# Substitutions in a minibinder against a Methylopumilus sugar phosphate nucleotidyltransferase

Target sequence: MTNTAVILCGGKGERLKPYSISFPKSLMPVGEYCVLEIIIMQLAKNGFKNIILAVSHQAGIIKAFFGCGKKHGVKITYVLEKVPLGTIGPLKNIKSLPKYFLVMNGDVLTDLDFSDFFKGHVLSNSLMTVSTIKKSYQIDYGVIHSSSEIIKMFTEKPKITHDVSMGIYAMQKDSLKYIPKNKSFGFDSMINTLLKQNIKIYSKNHNGFWLDIGKPDDYLFISNQFHKYASKILKNE

Starting binder: MPNYTDEERQDVYDFWDDMEDAYEEVQDALDENPELEDDEEFMDEVKDKFTRLARRAERIFLRRQRRRRQ

Predicted complex (target, then binder):
């Protein structure tokens, strides 16, 4: 018995120009591999041997590199998004999804234990479980809070910490009924829709690393140091 | 995480543009002639193209790493 993972390799909707283009950053080189290749190897080692690649353009190049997945010991099925439906909208068109499955962005690198994350989702019988990681940001200015034009508080270069989505989710097939047809629908919309229905959405905090390859600083970081993180990413023990 | 310069970030953006240009060139060829997906010679050329891009990325980013260590 094998698990199913959906990898989102399509372009996103509206992006900031000129830094964001719908090219699948999943093909960016990292060490001797590309991002998508690393993700597929991680998923295969974690028992996810049914892989669904959601792509926004014709799948030609990706199919040429990955084919049916035999080289990596997996089965790859391709789903072409002809009209932008948001990050989660394309899932509604996948008829082969099992009761529980993984969904992830194709441009993230992490040492998350996908098997453990998925097991927790299945045990909780949650409709949706979100992987999270703590991120801290510094505002590079003095921050002033005023009320009625009177300064009430000043903080020099404050640090803000939040739990952010890692772009890796576990879902039940039944959650897909909340996706509207013919409308762009992302994970943010899904989460808000489920919350409005008073449906519990679980989170699992990851205490490791997570890199968004769509950010240049993260790409610079991993491009120089992949060998340091290879055992964490690929888990070769 | 190191503090990267605007020049270092621009190198990433420039490389991403080159990757996108290479991707679109190949995708345009496949759109015009879909059977090229099964053409071994064409696909070897595609893989070589991306392999050369990967080697260039290594030179760019390793060169910057050595400068930072000085």
């Amino acid at each position: 018995m094998t698990n199913t993972a959906v990898i989102l390799c399509g372009g996103k909707g509206e992006r900031l120009k000129p830094y964001s283009i719908s090219f699948p950053k999943s093909l960016m080189p990292v060490g001797e591999y590309c991002v998508l290749e690393i993700i597929i190897m991680q998923l295969a080692k974690n028992g996810f041997k049914n892989i669904i690649l959601a792509v926004s353009h014709q799948a030609g190049i990706i199919k040429a590199f990955f084919g049916c997945g035999k080289k990596h010991g997996v089965k790859i099925t391709y789903v072409l998004e002809k009209v932008p439906l948001g990050t989660i909208g394309p899932l509604k068109n996948i008829k082969s999804l099992p009761k529980y499955f993984l969904v992830m962005n194709g441009d993230v690198l992490t040492d998350l234990d996908f098997s453990d994350f998925f097991k927790g989702h299945v045990l909780s019988n949650s409709l949706m479980t979100v992987s999270t990681i703590k991120k801290s940001y510094q505002i590079d200015y003095g921050v002033i809070h005023s009320s009625s034009e009177i300064i009430k508080m000043f903080t020099e270069k404050p640090k803000i910490t939040h739990d952010v989505s890692m772009g890796i989710y576990a879902m039940q097939k039944d959650s897909l009924k909340y996706i509207p047809k013919n409308k762009s629908f992302g994970f943010d919309s899904m989460i808000n829709t489920l919350l409005k229905q008073n449906i519990k959405i679980y989170s699992k905090n990851h205490n490791g690393f997570w890199l968004d390859i769509g950010k240049p600083d993260d790409y610079l970081f991993i491009s120089n140091q992949f060998h340091k993180y290879a055992s964490k990413i690929l888990k070769n023990e | 995480m190191p503090n990267y310069t605007d020049e270092e970030r621009q190198d990433v953006y420039d490389f991403w543009d080159d990757m996108e240009d290479a991707y679109e060139e190949v995708q345009d060829a496949l759109d015009e002639n879909p059977e090229l997906e099964d053409d071994e010679e064409f696909m070897d050329e595609v893989k070589d193209k991306f392999t050369r891009l990967a080697r260039r990325a290594e030179r760019i980013f390793l060169r910057r790493q050595r400068r930072r260590r000085q």

All structures and binding outcomes described here were predicted by a computer model, and none was measured.

## Round 1: lysine in place of Met1, histidine in place of Met43

Predicted binding was greatly reduced, and the starting binder remained the working design. The binder's N-terminal Met1 had rested on target Phe221, and Met43, in its third helix, on target Ala64. More polar side chains may have suited these hydrophobic contacts poorly, but the variant could not be placed reliably.

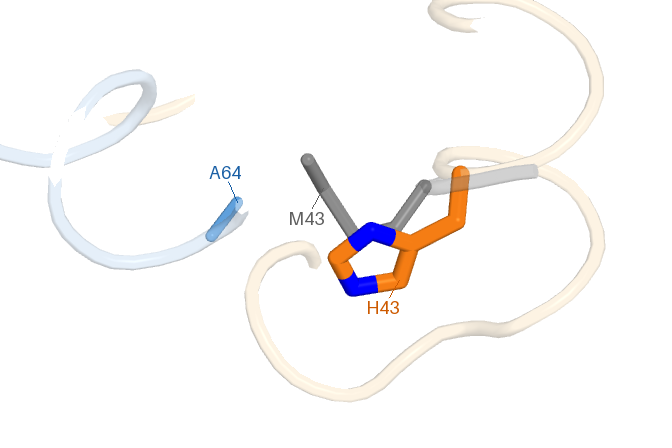
Histidine in place of Met43 near target Ala64, overlaid on the earlier pose, with the old side chain gray, the new one orange and the target blue. These views use one predicted model apiece and draw its polar contacts as dashes; the discussion ignores those that don't recur across predictions.

## Round 2: aspartate in place of Glu20, arginine in place of Glu58

This pair improved predicted binding and entered the working design. In the binder's first helix, Glu20 had lain against target Phe23; the shorter Asp20 met target Ile21 and hydrogen-bonded to the side chain and backbone of Ser22. In the third helix, Arg58 reached target Gly31, whereas Glu58 had lacked a lasting contact. Either substitution could have supplied the gain.

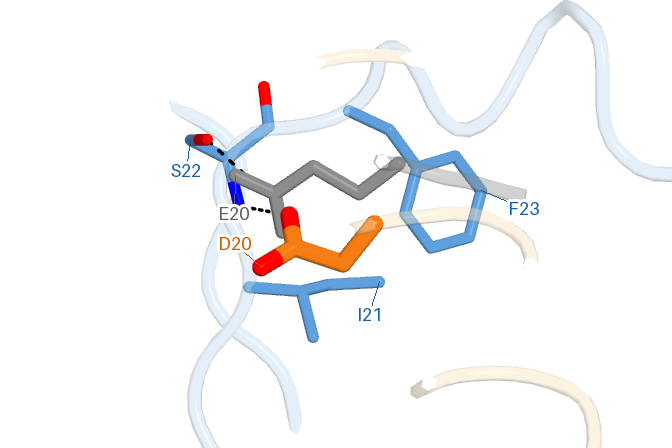
Aspartate in place of Glu20, with target Ile21, Ser22 and Phe23.

## Round 3: arginine in place of Trp16, isoleucine in place of Met43

The model judged this variant far less likely to bind, and it was dropped. Binder Trp16 had spanned target Phe23, Met28, Gly214, Lys215, Pro216 and Tyr219, while Met43 had covered Gly60, Ile61 and Ala64. No dependable arrangement emerged, but exchanging a broad aromatic ring for a charge on a largely hydrophobic surface was the likelier cause.

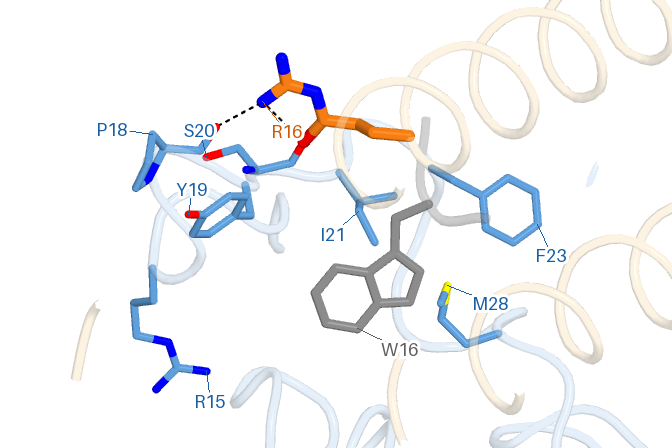
Arginine in place of Trp16, with target residues including Tyr19, Ile21, Phe23 and Met28.

## Round 4: serine in place of Arg9, serine in place of Arg58

These substitutions were expected to hurt binding and were not kept. Binder Arg9 had formed a salt bridge with target Asp217, which the short, neutral Ser9 could not replace. In a different binding pose, Ser58 touched target Pro29 and hydrogen-bonded to Tyr219. The lost charge pair plausibly contributed, though it was not tested alone.

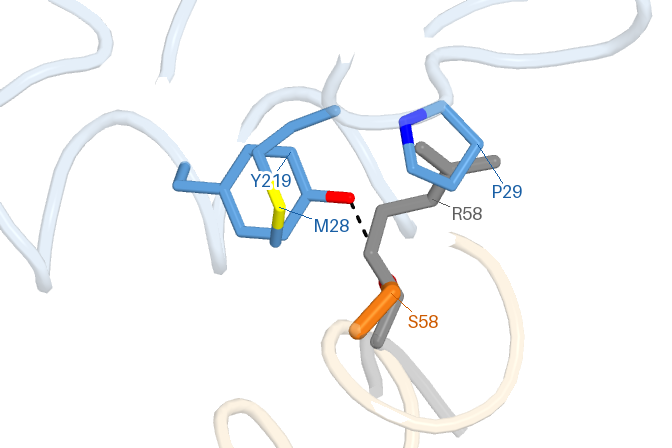
Serine in place of Arg58 near target Met28, Pro29 and Tyr219, with the old binder overlaid on the new pose.

## Round 5: valine in place of Tyr13, serine in place of Gln65

Predicted binding was essentially unchanged, so the working design stood. Binder Val13 gave up the tyrosine's contacts with target Tyr19 and Pro216. Ser65 still touched target Asn224 but lost the glutamine's hydrogen bond to its backbone. These interactions appeared dispensable, although new contacts elsewhere may have compensated.

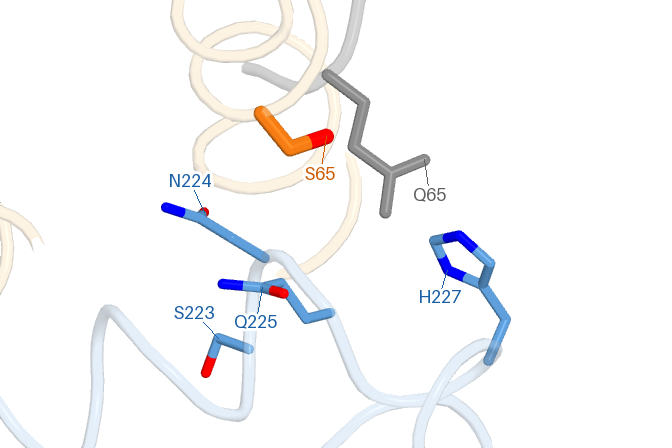
Serine in place of Gln65, with target Ser223, Asn224, Gln225 and His227.

## Round 6: tryptophan in place of Tyr4, leucine in place of Met19

The pair was predicted to destabilize the complex severely and was set aside. Binder Trp4 stayed against target Asp217 and Leu220, trading the tyrosine's hydrogen bond to the Phe221 backbone for one to Asp217. Leu19 kept target Phe23 but exchanged Pro29 for Met28. The binder shifted and lost its Arg9 salt bridge, perhaps because the larger ring or the branched leucine fitted poorly.

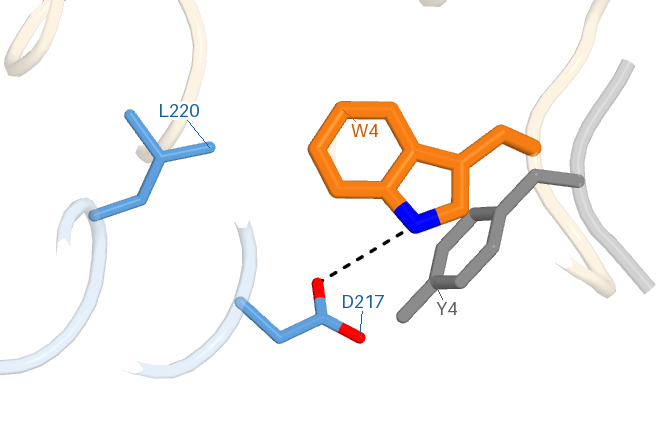
Tryptophan in place of Tyr4 near target Asp217 and Leu220, with the old binder overlaid on the new pose.

## Round 7: isoleucine in place of Val12, tryptophan in place of Arg64

Predicted binding fell sharply, and neither substitution was retained. Binder Val12 had nestled among target Pro216, Tyr219 and Leu220, while Arg64 had made no consistent contact. Isoleucine may have crowded that site, but the variant's position was uncertain and the tryptophan could also have been responsible.

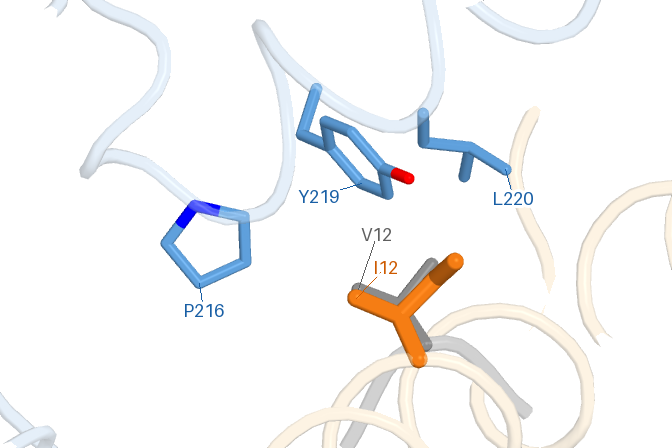
Isoleucine in place of Val12, with target Pro216, Tyr219 and Leu220.

## Round 8: arginine in place of Glu8

This substitution alone made the binder much less likely to bind, by the model, and was discarded. Binder Glu8 had only grazed target Leu220, and the variant had no well-defined placement. So faint a contact did not explain the loss; reversing the charge may have disturbed the binder's own first helix.

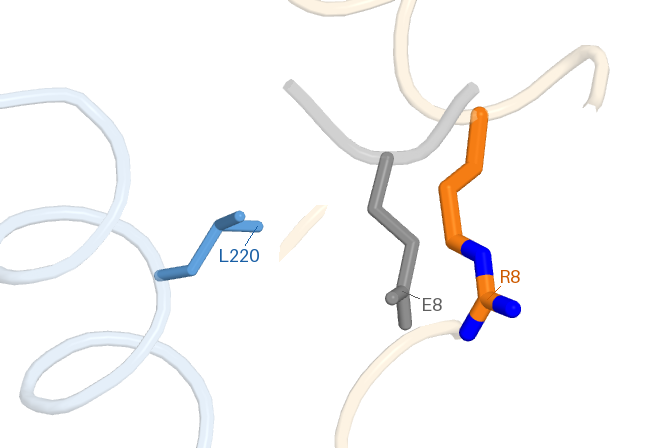
Arginine in place of Glu8 near target Leu220, overlaid on the earlier pose.

## Round 9: glutamate in place of Asp20, isoleucine in place of Met43

The pair left predicted binding about level and was not adopted. In a shifted pose, binder Glu20 hydrogen-bonded to target Ser22 and the backbones of Ser22 and Phe23, so either acid seemed able to serve this loop. Ile43 lay against target Ala64 and Phe65. Its acceptance here pointed further toward Arg16 as the problem in round 3.

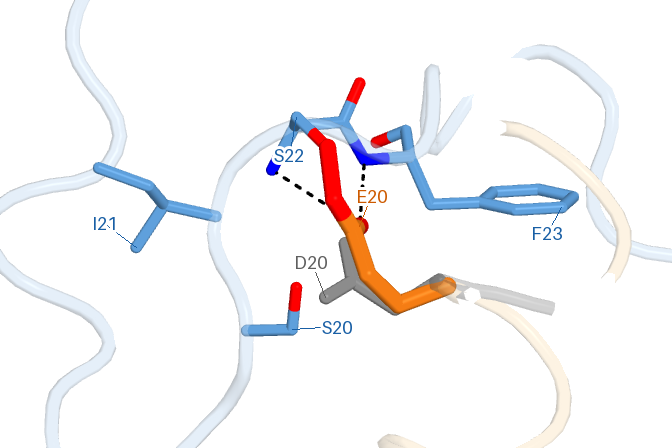
Glutamate in place of Asp20, with target Ser20, Ile21, Ser22 and Phe23.

## Round 10: serine in place of Thr51

Predicted binding improved, and Ser51 joined the working design. In the binder's third helix, the threonine had brushed target Phe65, and the serine just reached Pro29. The binder shifted: Tyr13 gained target Pro18 and Phe15 gained Met28, while Met1 and Pro2 left Phe221. Removing a methyl group may have eased the fit, but round 9 showed these same changes without benefit, leaving the cause unclear.

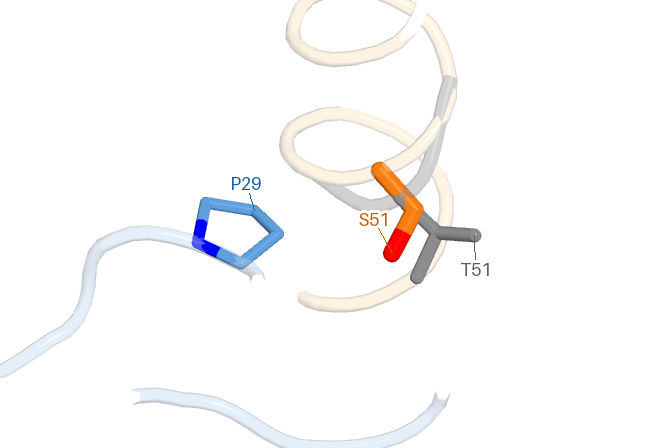
Serine in place of Thr51 near target Pro29, with the old binder overlaid on the new pose.

## Round 11: alanine in place of Val12

Alanine was expected to hurt binding badly, so valine stayed. In the working design, binder Val12 had leaned on target Tyr19; Ala12 met Leu220 instead as the binder moved. Met1 and Pro2 regained target Phe221, but this did not rescue the variant. Alanine probably offered too little hydrophobic bulk.

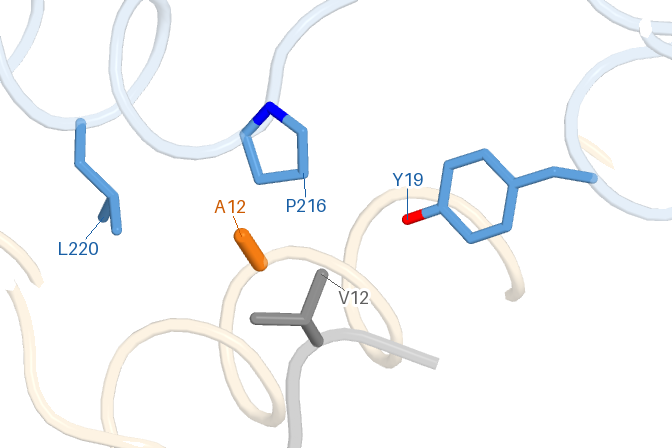
Alanine in place of Val12, with target Tyr19, Pro216 and Leu220.

## Round 12: tyrosine in place of Val12, glutamate in place of Arg64

A large drop in predicted binding ruled out this pair. Binder Tyr12 still touched target Tyr19, while Glu64 skimmed Tyr19 and lost the arginine's marginal contact with Asp217. The pose moved, separating binder Tyr4 from target Asp217 and Leu220. Position 12 seemed to need a side chain of valine's size, though both larger replacements had come with a substitution at Arg64.

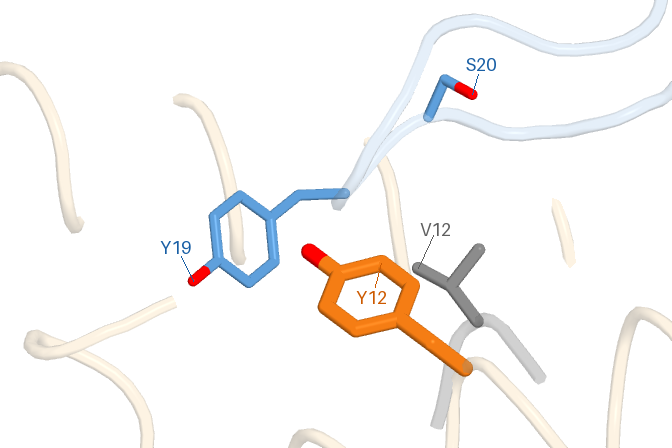
Tyrosine in place of Val12 near target Tyr19 and Ser20, with the old binder overlaid on the new pose.

## Round 13: alanine in place of Glu37, leucine in place of Lys49

Together these were predicted to stabilize the complex, and both were carried forward. Glu37, in the binder's second helix, had lain against target Gly60 and Ala64, whereas Ala37 scarcely reached Ala64. Neither residue at binder position 49 engaged the target steadily. Elsewhere, Met1 and Pro2 returned to target Phe221, and Arg9 gained packing against Asp217. Removing a charge from an uncharged patch may have helped, as may steadying the binder's fold with leucine.

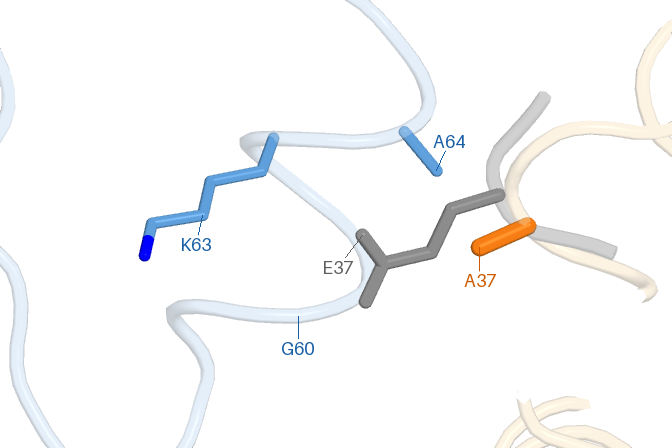
Alanine in place of Glu37, with target Gly60, Lys63 and Ala64.

## Round 14: glutamine in place of Pro2, isoleucine in place of Lys47

This variant was far less likely to bind, by the model, and was passed over. Binder Gln2 lost the proline's contact with target Phe221 and only approached Asp217. Lys47 had rested on target Phe65, probably through its long aliphatic stem, while Ile47 hardly reached Ala64 or Phe65. Either weakened aromatic contact could have mattered.

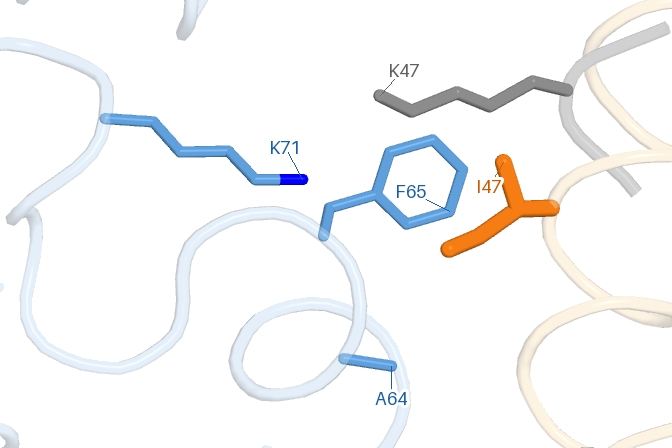
Isoleucine in place of Lys47, with target Ala64, Phe65 and Lys71.

## Round 15: leucine in place of Pro2, valine in place of Phe50

Predicted binding was again greatly reduced, and the working design was left as it was. Binder Leu2, though hydrophobic, did not hold target Phe221. Phe50 had bridged target Phe23, Ile61 and Phe65, but the smaller Val50 kept only Phe65. An underfilled hydrophobic patch was a plausible cause, as was losing the proline's rigidity.

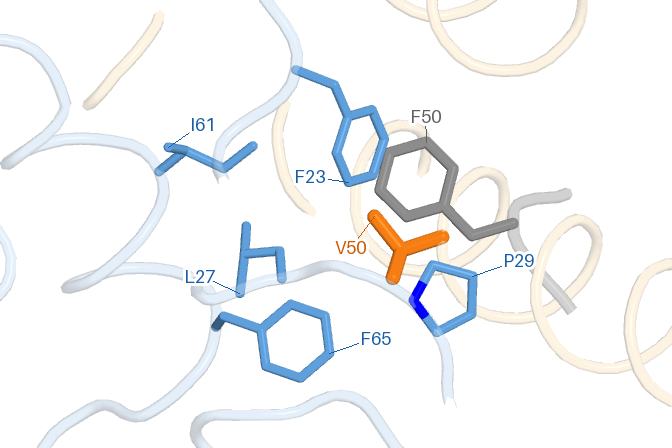
Valine in place of Phe50, with target Phe23, Leu27, Pro29, Ile61 and Phe65.

## The final design

The best design came from round 13 and carried Asp20, Ala37, Leu49, Ser51 and Arg58. Its predicted binding was greatly improved over the start, and its interface was modelled with confidence.

Final binder: MPNYTDEERQDVYDFWDDMDDAYEEVQDALDENPELADDEEFMDEVKDLFSRLARRARRIFLRRQRRRRQ

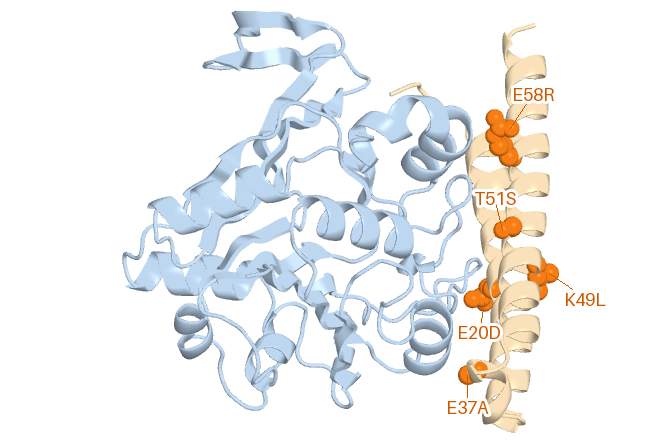
The final complex, with the target pale blue, the binder pale orange and side chains that differ from the start as orange spheres.

## What the predictions favored for this target

The predictions favored hydrophobic coverage of two target regions. Around target Met28, Pro216, Tyr219 and Leu220, the binder supplied valine at 12 and aromatic rings at 4, 15, 16 and 61, with Pro2 on nearby Phe221. Around target Phe23, Ile61 and Phe65, it supplied aromatics at 23 and 50, long side chains at 19 and 47, and methionine at 43, where isoleucine was also tolerated. Binder Phe15, Tyr23 and Phe61 were never varied.

The favored polar contacts were an acid at binder position 20 for the target's Ser22 loop and arginine at 9 for Asp217. Binder Arg58 ended up hydrogen-bonded to the backbone of target Ser223. Small residues suited binder positions 51 and 37, the latter tested only alongside Leu49, while 13 and 65 appeared permissive.

The clearest substitutions to avoid were alanine in place of Val12 and arginine in place of Glu8, each strongly disfavored alone. Paired substitutions also argued, less conclusively, against enlarging Val12 or Tyr4, putting a charge at 16, shrinking Phe50, or replacing Pro2 or Arg9.